The target is the middle transcription regulatory protein MotA of Enterobacteria phage T4.

Target sequence: MSKVTYIIKASNDVLNEKTATILITIAKKDFITAAEVREVHPDLGNAVVNSNIGVLIKKGLVEKSGDGLIITGEAQDIISNAATLYAQENAPELLKKRATRKAREITSDMEEDKDLMLKLLDKNGFVLKKVEIYRSNYLAILEKRTNGIRNFEINNNGNMRIFGYKMMEHHIQKFTDIGMSCKIAKNGNVYLDIKRSAENIEAVITVASEL

Starting minibinder sequence: DIFEMMLFNPRDPEELEKWLEQQRRAAKRAVRRMMDKDGLSEEDAREDADHLVYNVFEDEGLDPDDFDFNALTALN

Here is the predicted structure of the unmutated complex.
Amino acid sequence: MSKVTYIIKASNDVLNEKTATILITIAKKDFITAAEVREVHPDLGNAVVNSNIGVLIKKGLVEKSGDGLIITGEAQDIISNAATLYAQENAPELLKKRATRKAREITSDMEEDKDLMLKLLDKNGFVLKKVEIYRSNYLAILEKRTNGIRNFEINNNGNMRIFGYKMMEHHIQKFTDIGMSCKIAKNGNVYLDIKRSAENIEAVITVASEL
Amino acid sequence: DIFEMMLFNPRDPEELEKWLEQQRRAAKRAVRRMMDKDGLSEEDAREDADHLVYNVFEDEGLDPDDFDFNALTALN
């Protein structure tokens, strides 16, 4: 079974053979130009290559950056999941010491928790710049950093997380008082985590709104 | 090989540097997208990319504080 087949499968059949092939080409070289992609695939023809690049951009898997092309985090997740599926069937030795690693997927409970979080953030006056998917996590990114908080996350590992920077100690204490764990990295980043549940999501956002 | 690059094991000393290079590539892509598409300053984009890299290190059971995150998210 070809590597392209695994990418199609990992995309839940959103990609086809041509889009998956071109995605691989772009993933191999950051900032590859459309002309370079066409040079790699002379047998497809320029119109077909250009059209498939456009489809990848529309699907949010490729973006332009200057004259070049880059893959997005969603595309990287698809390729990473495909690599895991491939190795499980064809090269299990590549998963040595990583035998418990699974392909990461957004689940229905994550979607429910994300929807609750977004509703409560809106209700409590938080303005979002965007909601992003990265490595199968939901990131609700604030328009403006508020009390050091940059974003709120619904994570695949079963946690809700606050990511902040140089948060004041008395603010951090309010979150740890409701049961969040805290890690302060050397660069001043602050990571607050709690197990996802409707009760915990509401508690976290209530505390965040009262800082 | 694209799949091999996605499967480097950072706990294998012979693969660690290759794994770090892949994280650096991913971080640089994220920084460029945030600046180009979201209008973030380079400083803000690097801060957000730093967070994404932190999550990847946690997934591998690595202590992110053992690594130079500033070097990972630098555009040059």

All structures here are predicted, and every binding outcome is computed from them rather than measured.

H51W/Y54L ranks about level with the starting design, which remains the baseline. Binder His51 hydrogen-bonds to target Glu153 and touches Phe163; tryptophan loses the bond but lies against both, along with target Leu139 and Asn151. Binder Leu54 keeps the tyrosine's contact with target Tyr191. Broader packing may offset the lost polar interaction.

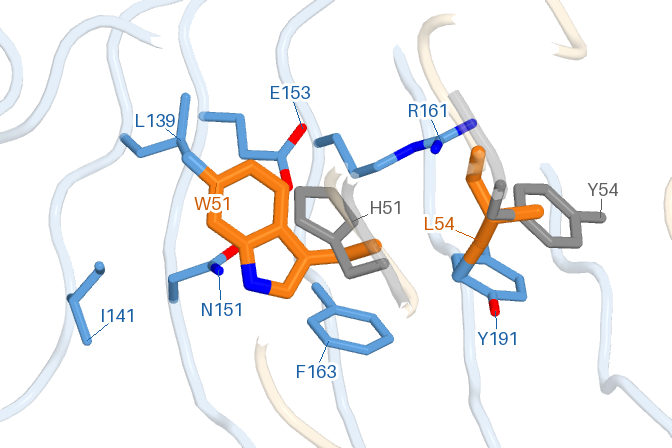
H51W/Y54L is shown with old side chains in gray, new ones in orange and target residues, including Glu153, Phe163 and Tyr191, in blue. Each close-up shows one of several predicted models, with close polar atoms joined by dashes; a bond that most other predictions lack is treated as absent in the text.

Predicted binding is weaker for D1E/I2Y. Either acid at binder position 1 only grazes target Lys3, whereas Tyr2 exchanges the isoleucine's contacts with target Ala27 and Lys28 for Ile24. The ring may fit this helical surface poorly, although neither substitution is tested alone.

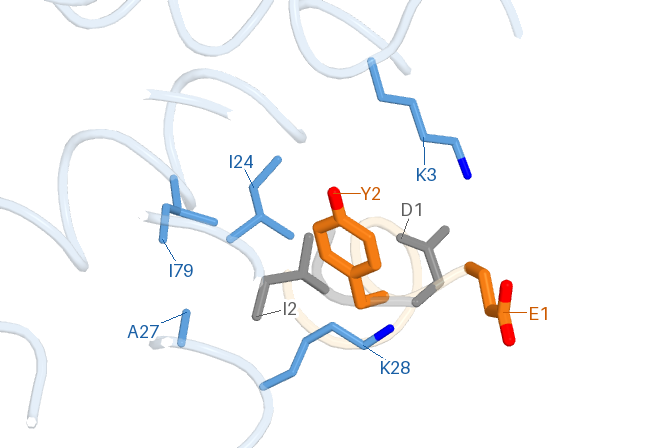
D1E/I2Y is shown with target Lys3, Ile24, Ala27 and Lys28.

F69Y leaves predicted affinity essentially unchanged. Phe69, in the binder's fourth helix, has no stable partner, and the added hydroxyl hydrogen-bonds to target Asn187. The bond brings no evident net benefit, and the mutant is set aside.

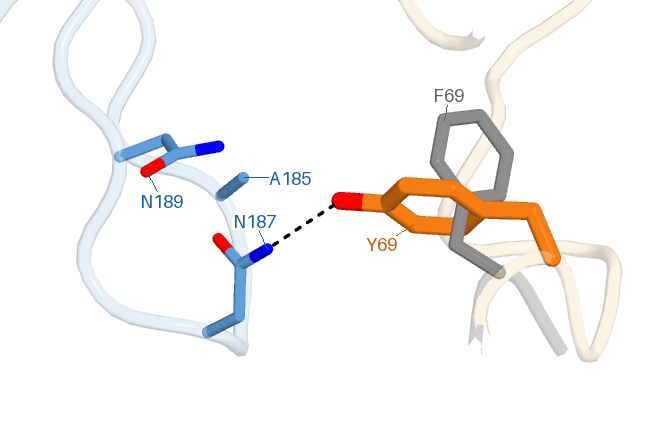
F69Y is shown with target Ala185, Asn187 and Asn189.

By the model, F8Q/D48M/V56W is about as likely to bind as the baseline. Binder position 8 bonds to target Arg98 through its backbone, which glutamine does too. In the binder's third helix, Met48 trades a salt bridge with target Arg150 for nonpolar contact with Ile141, and Trp56 adds target Tyr134 to the valine's contact with Arg135. These changes may cancel.

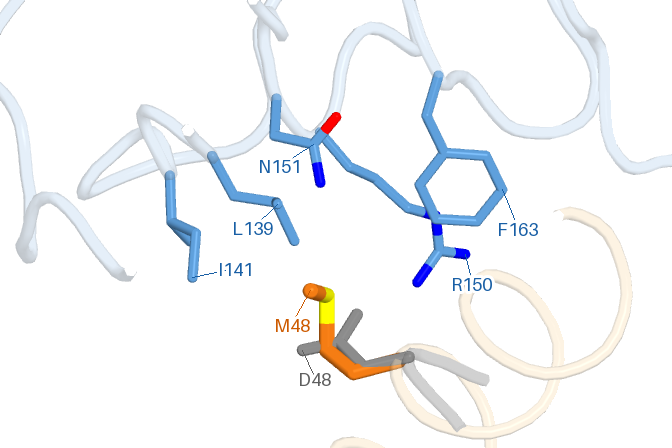
D48M is shown with target Leu139, Ile141 and Arg150.

L52W ranks worse than the baseline. Binder Leu52 rests against target Tyr134, and tryptophan keeps that contact while reaching Glu132. The contacts do not readily explain the decline; a bulky, rigid ring may be awkward here.

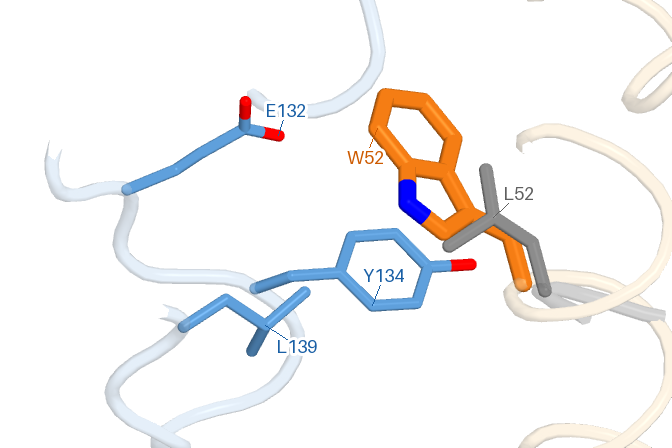
L52W is shown with target Glu132, Tyr134 and Leu139.

D48W/Y54I/E60Y is far inferior by the score. The model cannot place this mutant reliably, so its contacts are unknown. In the baseline, binder Asp48 and Glu60 pair with target Arg150 and Arg98, respectively, and binder Tyr54 meets target Tyr191. Replacing two acids with large aromatics plausibly spoils charge complementarity, but no single substitution can be blamed, and position 48 has already tolerated uncharged methionine.

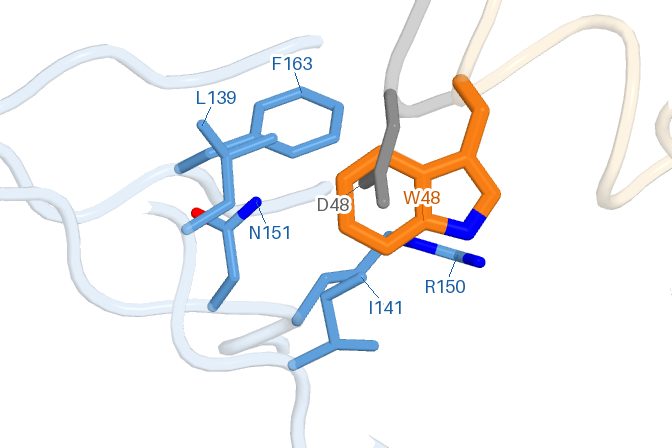
D48W is shown with target Ile141, Arg150 and Phe163.

With Y54F, predicted binding stays about the same. Binder Phe54 still meets target Tyr191 and also touches Arg161 and Lys183. Together with the earlier leucine variant, this suggests that the hydroxyl is dispensable.

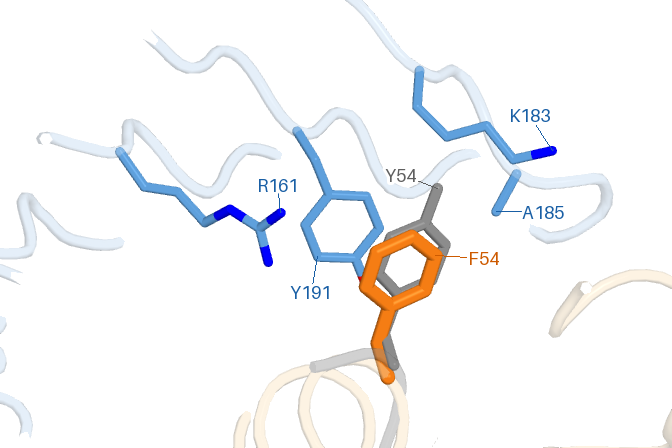
Y54F is shown with target Arg161, Lys183 and Tyr191.

R32H/E47A has higher predicted affinity and becomes the baseline. His32, in the binder's second helix, lies against target Phe31 as the arginine does. In the third helix, Ala47 gives up the glutamate's salt bridge to target Arg145, stays against Tyr165 and bonds through its backbone to Asn189. Binder Glu43 also gains a salt bridge to target Lys166. The small side chain may let the helix settle closer, though the two substitutions are not separated.

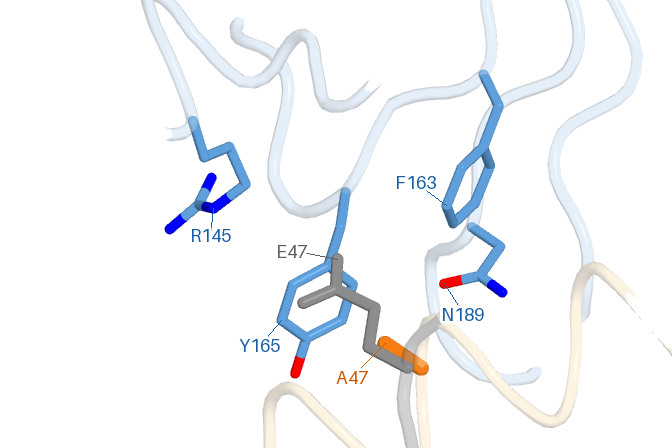
E47A is shown with target Arg145, Tyr165 and Asn189.

D38E/N55I/F69Y ranks better than this baseline, and all three substitutions are carried forward. Binder Glu38 preserves the aspartate's salt bridges to target Lys129 and Lys130. Binder Ile55 loses the asparagine's hydrogen bond to target Arg161 but contacts Arg135 as well as Tyr134, while binder position 69 has no stable partner before or after. Isoleucine may suit the target's aromatic ring and the aliphatic stretch of its arginine, but its contribution is not isolated.

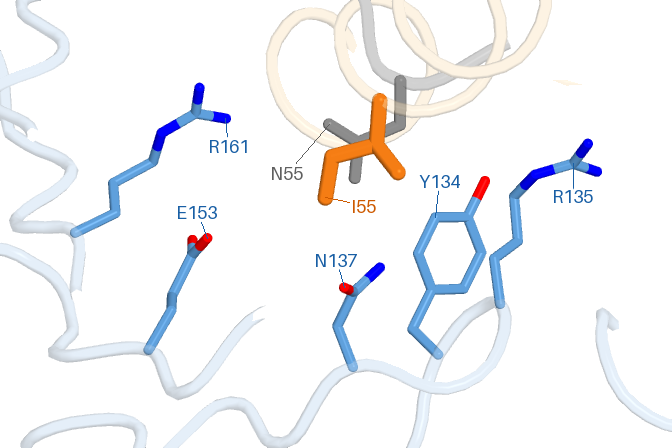
N55I is shown with target Tyr134, Arg135 and Arg161.

F8L/D65E makes little difference to the ranking. Binder Leu8 keeps the backbone bond to target Arg98. In a binder loop, Asp65 forms a salt bridge with target Lys183 and lies along Ala185 and Lys186; the longer glutamate retains only a backbone bond to Lys186. Why these losses cost so little is unclear.

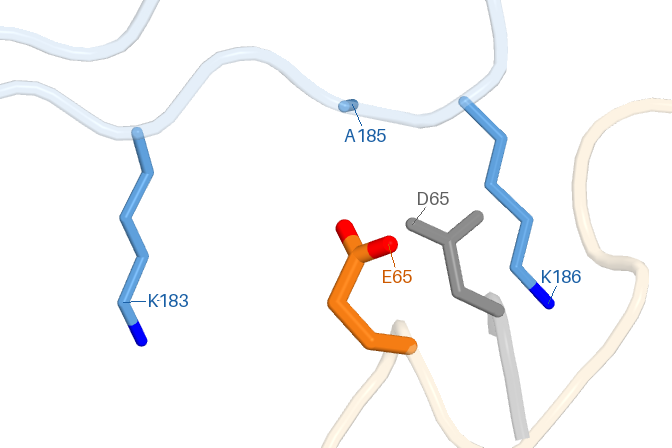
D65E is shown with target Lys183, Ala185 and Lys186.

The R25K mutant is less likely to bind, by the model. Arg25, in the binder's second helix, forms both a salt bridge with target Asp30 and a hydrogen bond to the backbone of target Ala27. Lysine merely touches Asp30. Because the charge is conserved, the likely difference is arginine's branched guanidinium group, which can engage both partners at once.

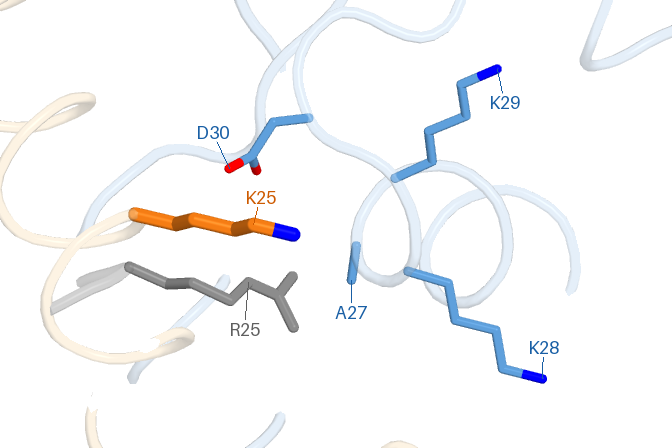
R25K is shown with target Ala27, Lys28, Lys29 and Asp30.

F3M is comparable to the baseline by the score. Phe3, in the binder's first helix, sits among target Lys3, Tyr6, Ile7, Ile79, Ala82, Ala83 and Tyr86. Methionine loses Tyr6, Ile79 and Tyr86 but keeps the rest, suggesting that the ring's extensive packing is not essential to the ranking.

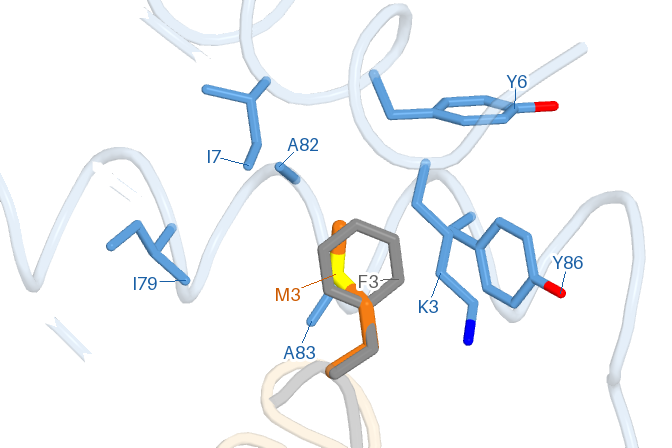
F3M is shown with target Tyr6, Ile7, Ala82, Ala83 and Tyr86.

For F3T/D12Q/E15Q, predicted affinity holds roughly steady. Binder Thr3 contacts a shifted patch of target Ala83, Tyr86, Ala87 and Leu94, while binder Ile2 takes up target Ile7 and Ala82, perhaps in compensation. The glutamines remove the salt bridges from binder Asp12 and Glu15 to target Lys97, at no apparent net cost.

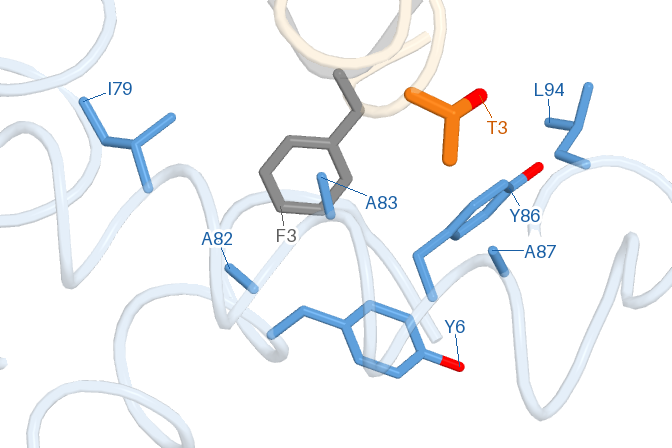
F3T is shown with target Ala83, Tyr86, Ala87 and Leu94.

L52R ranks alongside the baseline. Binder Arg52 preserves the leucine's packing and backbone hydrogen bond with target Tyr134, and adds a salt bridge to Glu132. Its flexible chain may fit more easily than tryptophan, while the cost of desolvating the charges may offset the new pairing.

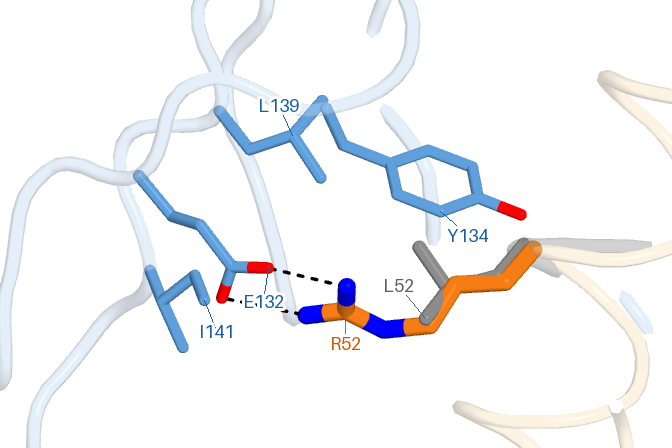
L52R is shown with target Glu132 and Tyr134.

Predicted binding is stronger with D50G, which becomes the baseline. Asp50, in the binder's third helix, hydrogen-bonds to target Asn187, whereas glycine only brushes Asn187, Asn189 and Tyr191. Binder Tyr69 now lies against target Ala185 and Asn187, and binder Glu43 bonds to target Tyr165. Glycine usually destabilizes helices, but here removing the side chain may make room for neighboring contacts.

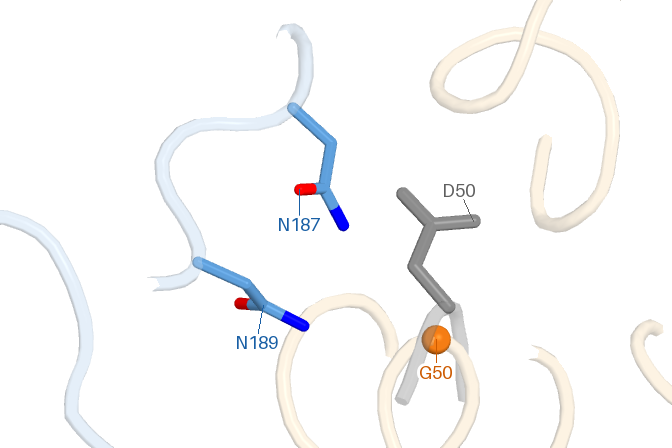
D50G is shown with target Asn187 and Asn189.

F3E/M6Q/V56W is neither superior nor inferior by the score. Binder Glu3 and Gln6 make no lasting contact, giving up the phenylalanine's patch and the methionine's contacts with target Gln76, Ile79 and Ser80. The first helix appears to reposition, with binder Glu4 replacing Ile2 against target Ala27 and Lys28. Binder Trp56 stays on target Arg135 and adds a hydrogen bond to Tyr134. This may compensate, or the first helix's packing may count for little.

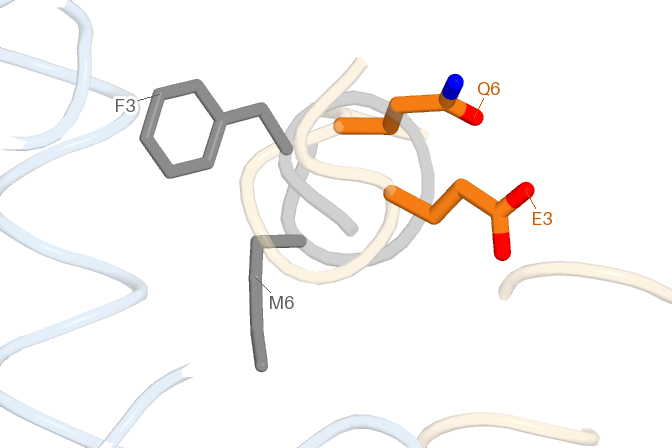
F3E/M6Q is shown with the old binder laid onto the new pose and no target residue close enough to draw.

F8L alone has no appreciable effect on predicted binding and is not retained. Both phenylalanine and leucine at this binder loop position only skim target Arg98, consistent with a side chain that contributes little.

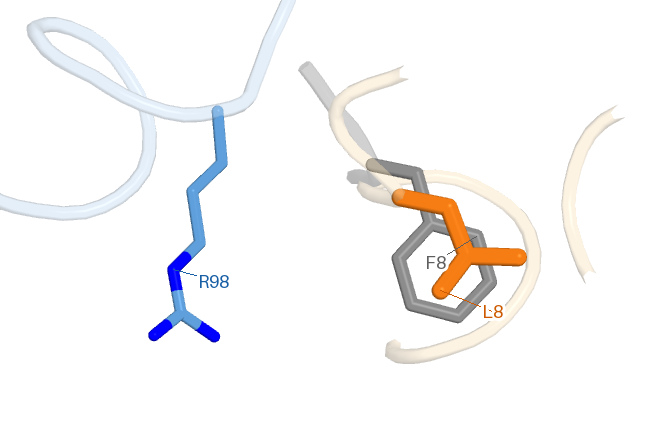
F8L is shown with target Arg98.

The best design overall carries R32H/D38E/E47A/D50G/N55I/F69Y. It ranks far better than the starting design, and its interface is predicted with confidence.

Final sequence: DIFEMMLFNPRDPEELEKWLEQQRRAAKRAVHRMMDKEGLSEEDARADAGHLVYIVFEDEGLDPDDFDYNALTALN

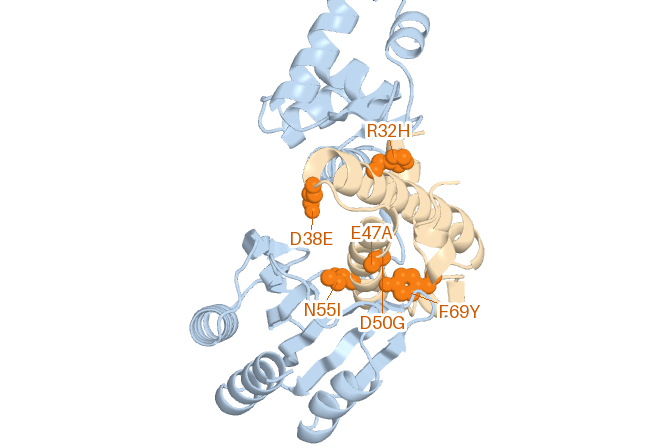
The final complex is shown with the target in pale blue, the binder in pale orange and side chains that differ from the start as orange spheres.

The predictions favor a binder whose third helix fits closely against the target's aromatic and basic strand residues. Small side chains suit binder positions 47 and 50, near target Tyr165, Asn187 and Asn189, and isoleucine at position 55 suits target Tyr134 and Arg135. Of these, only Gly50 is supported by a single substitution. Binder position 52 accepts leucine or arginine, position 54 accepts tyrosine, phenylalanine or leucine, and Tyr69 packs against the target once Gly50 is present. Acids at binder positions 38, 43, 48, 58, 59, 63 and 65 complement the surrounding target lysines and arginines, although not every salt bridge is needed.

On the binder's second helix, the model prefers Arg25 facing target Ala27 and Asp30, with binder Arg29 also pairing with Asp30 and binder His32 resting on target Phe31. The first helix supplies hydrophobic contacts through Ile2, Phe3, Met6 and Leu7, yet position 3 is permissive, as is position 8 in the following loop. The predictions disfavor lysine at binder position 25, tryptophan at 52, the D1E/I2Y pair and, most strongly, the D48W/Y54I/E60Y combination.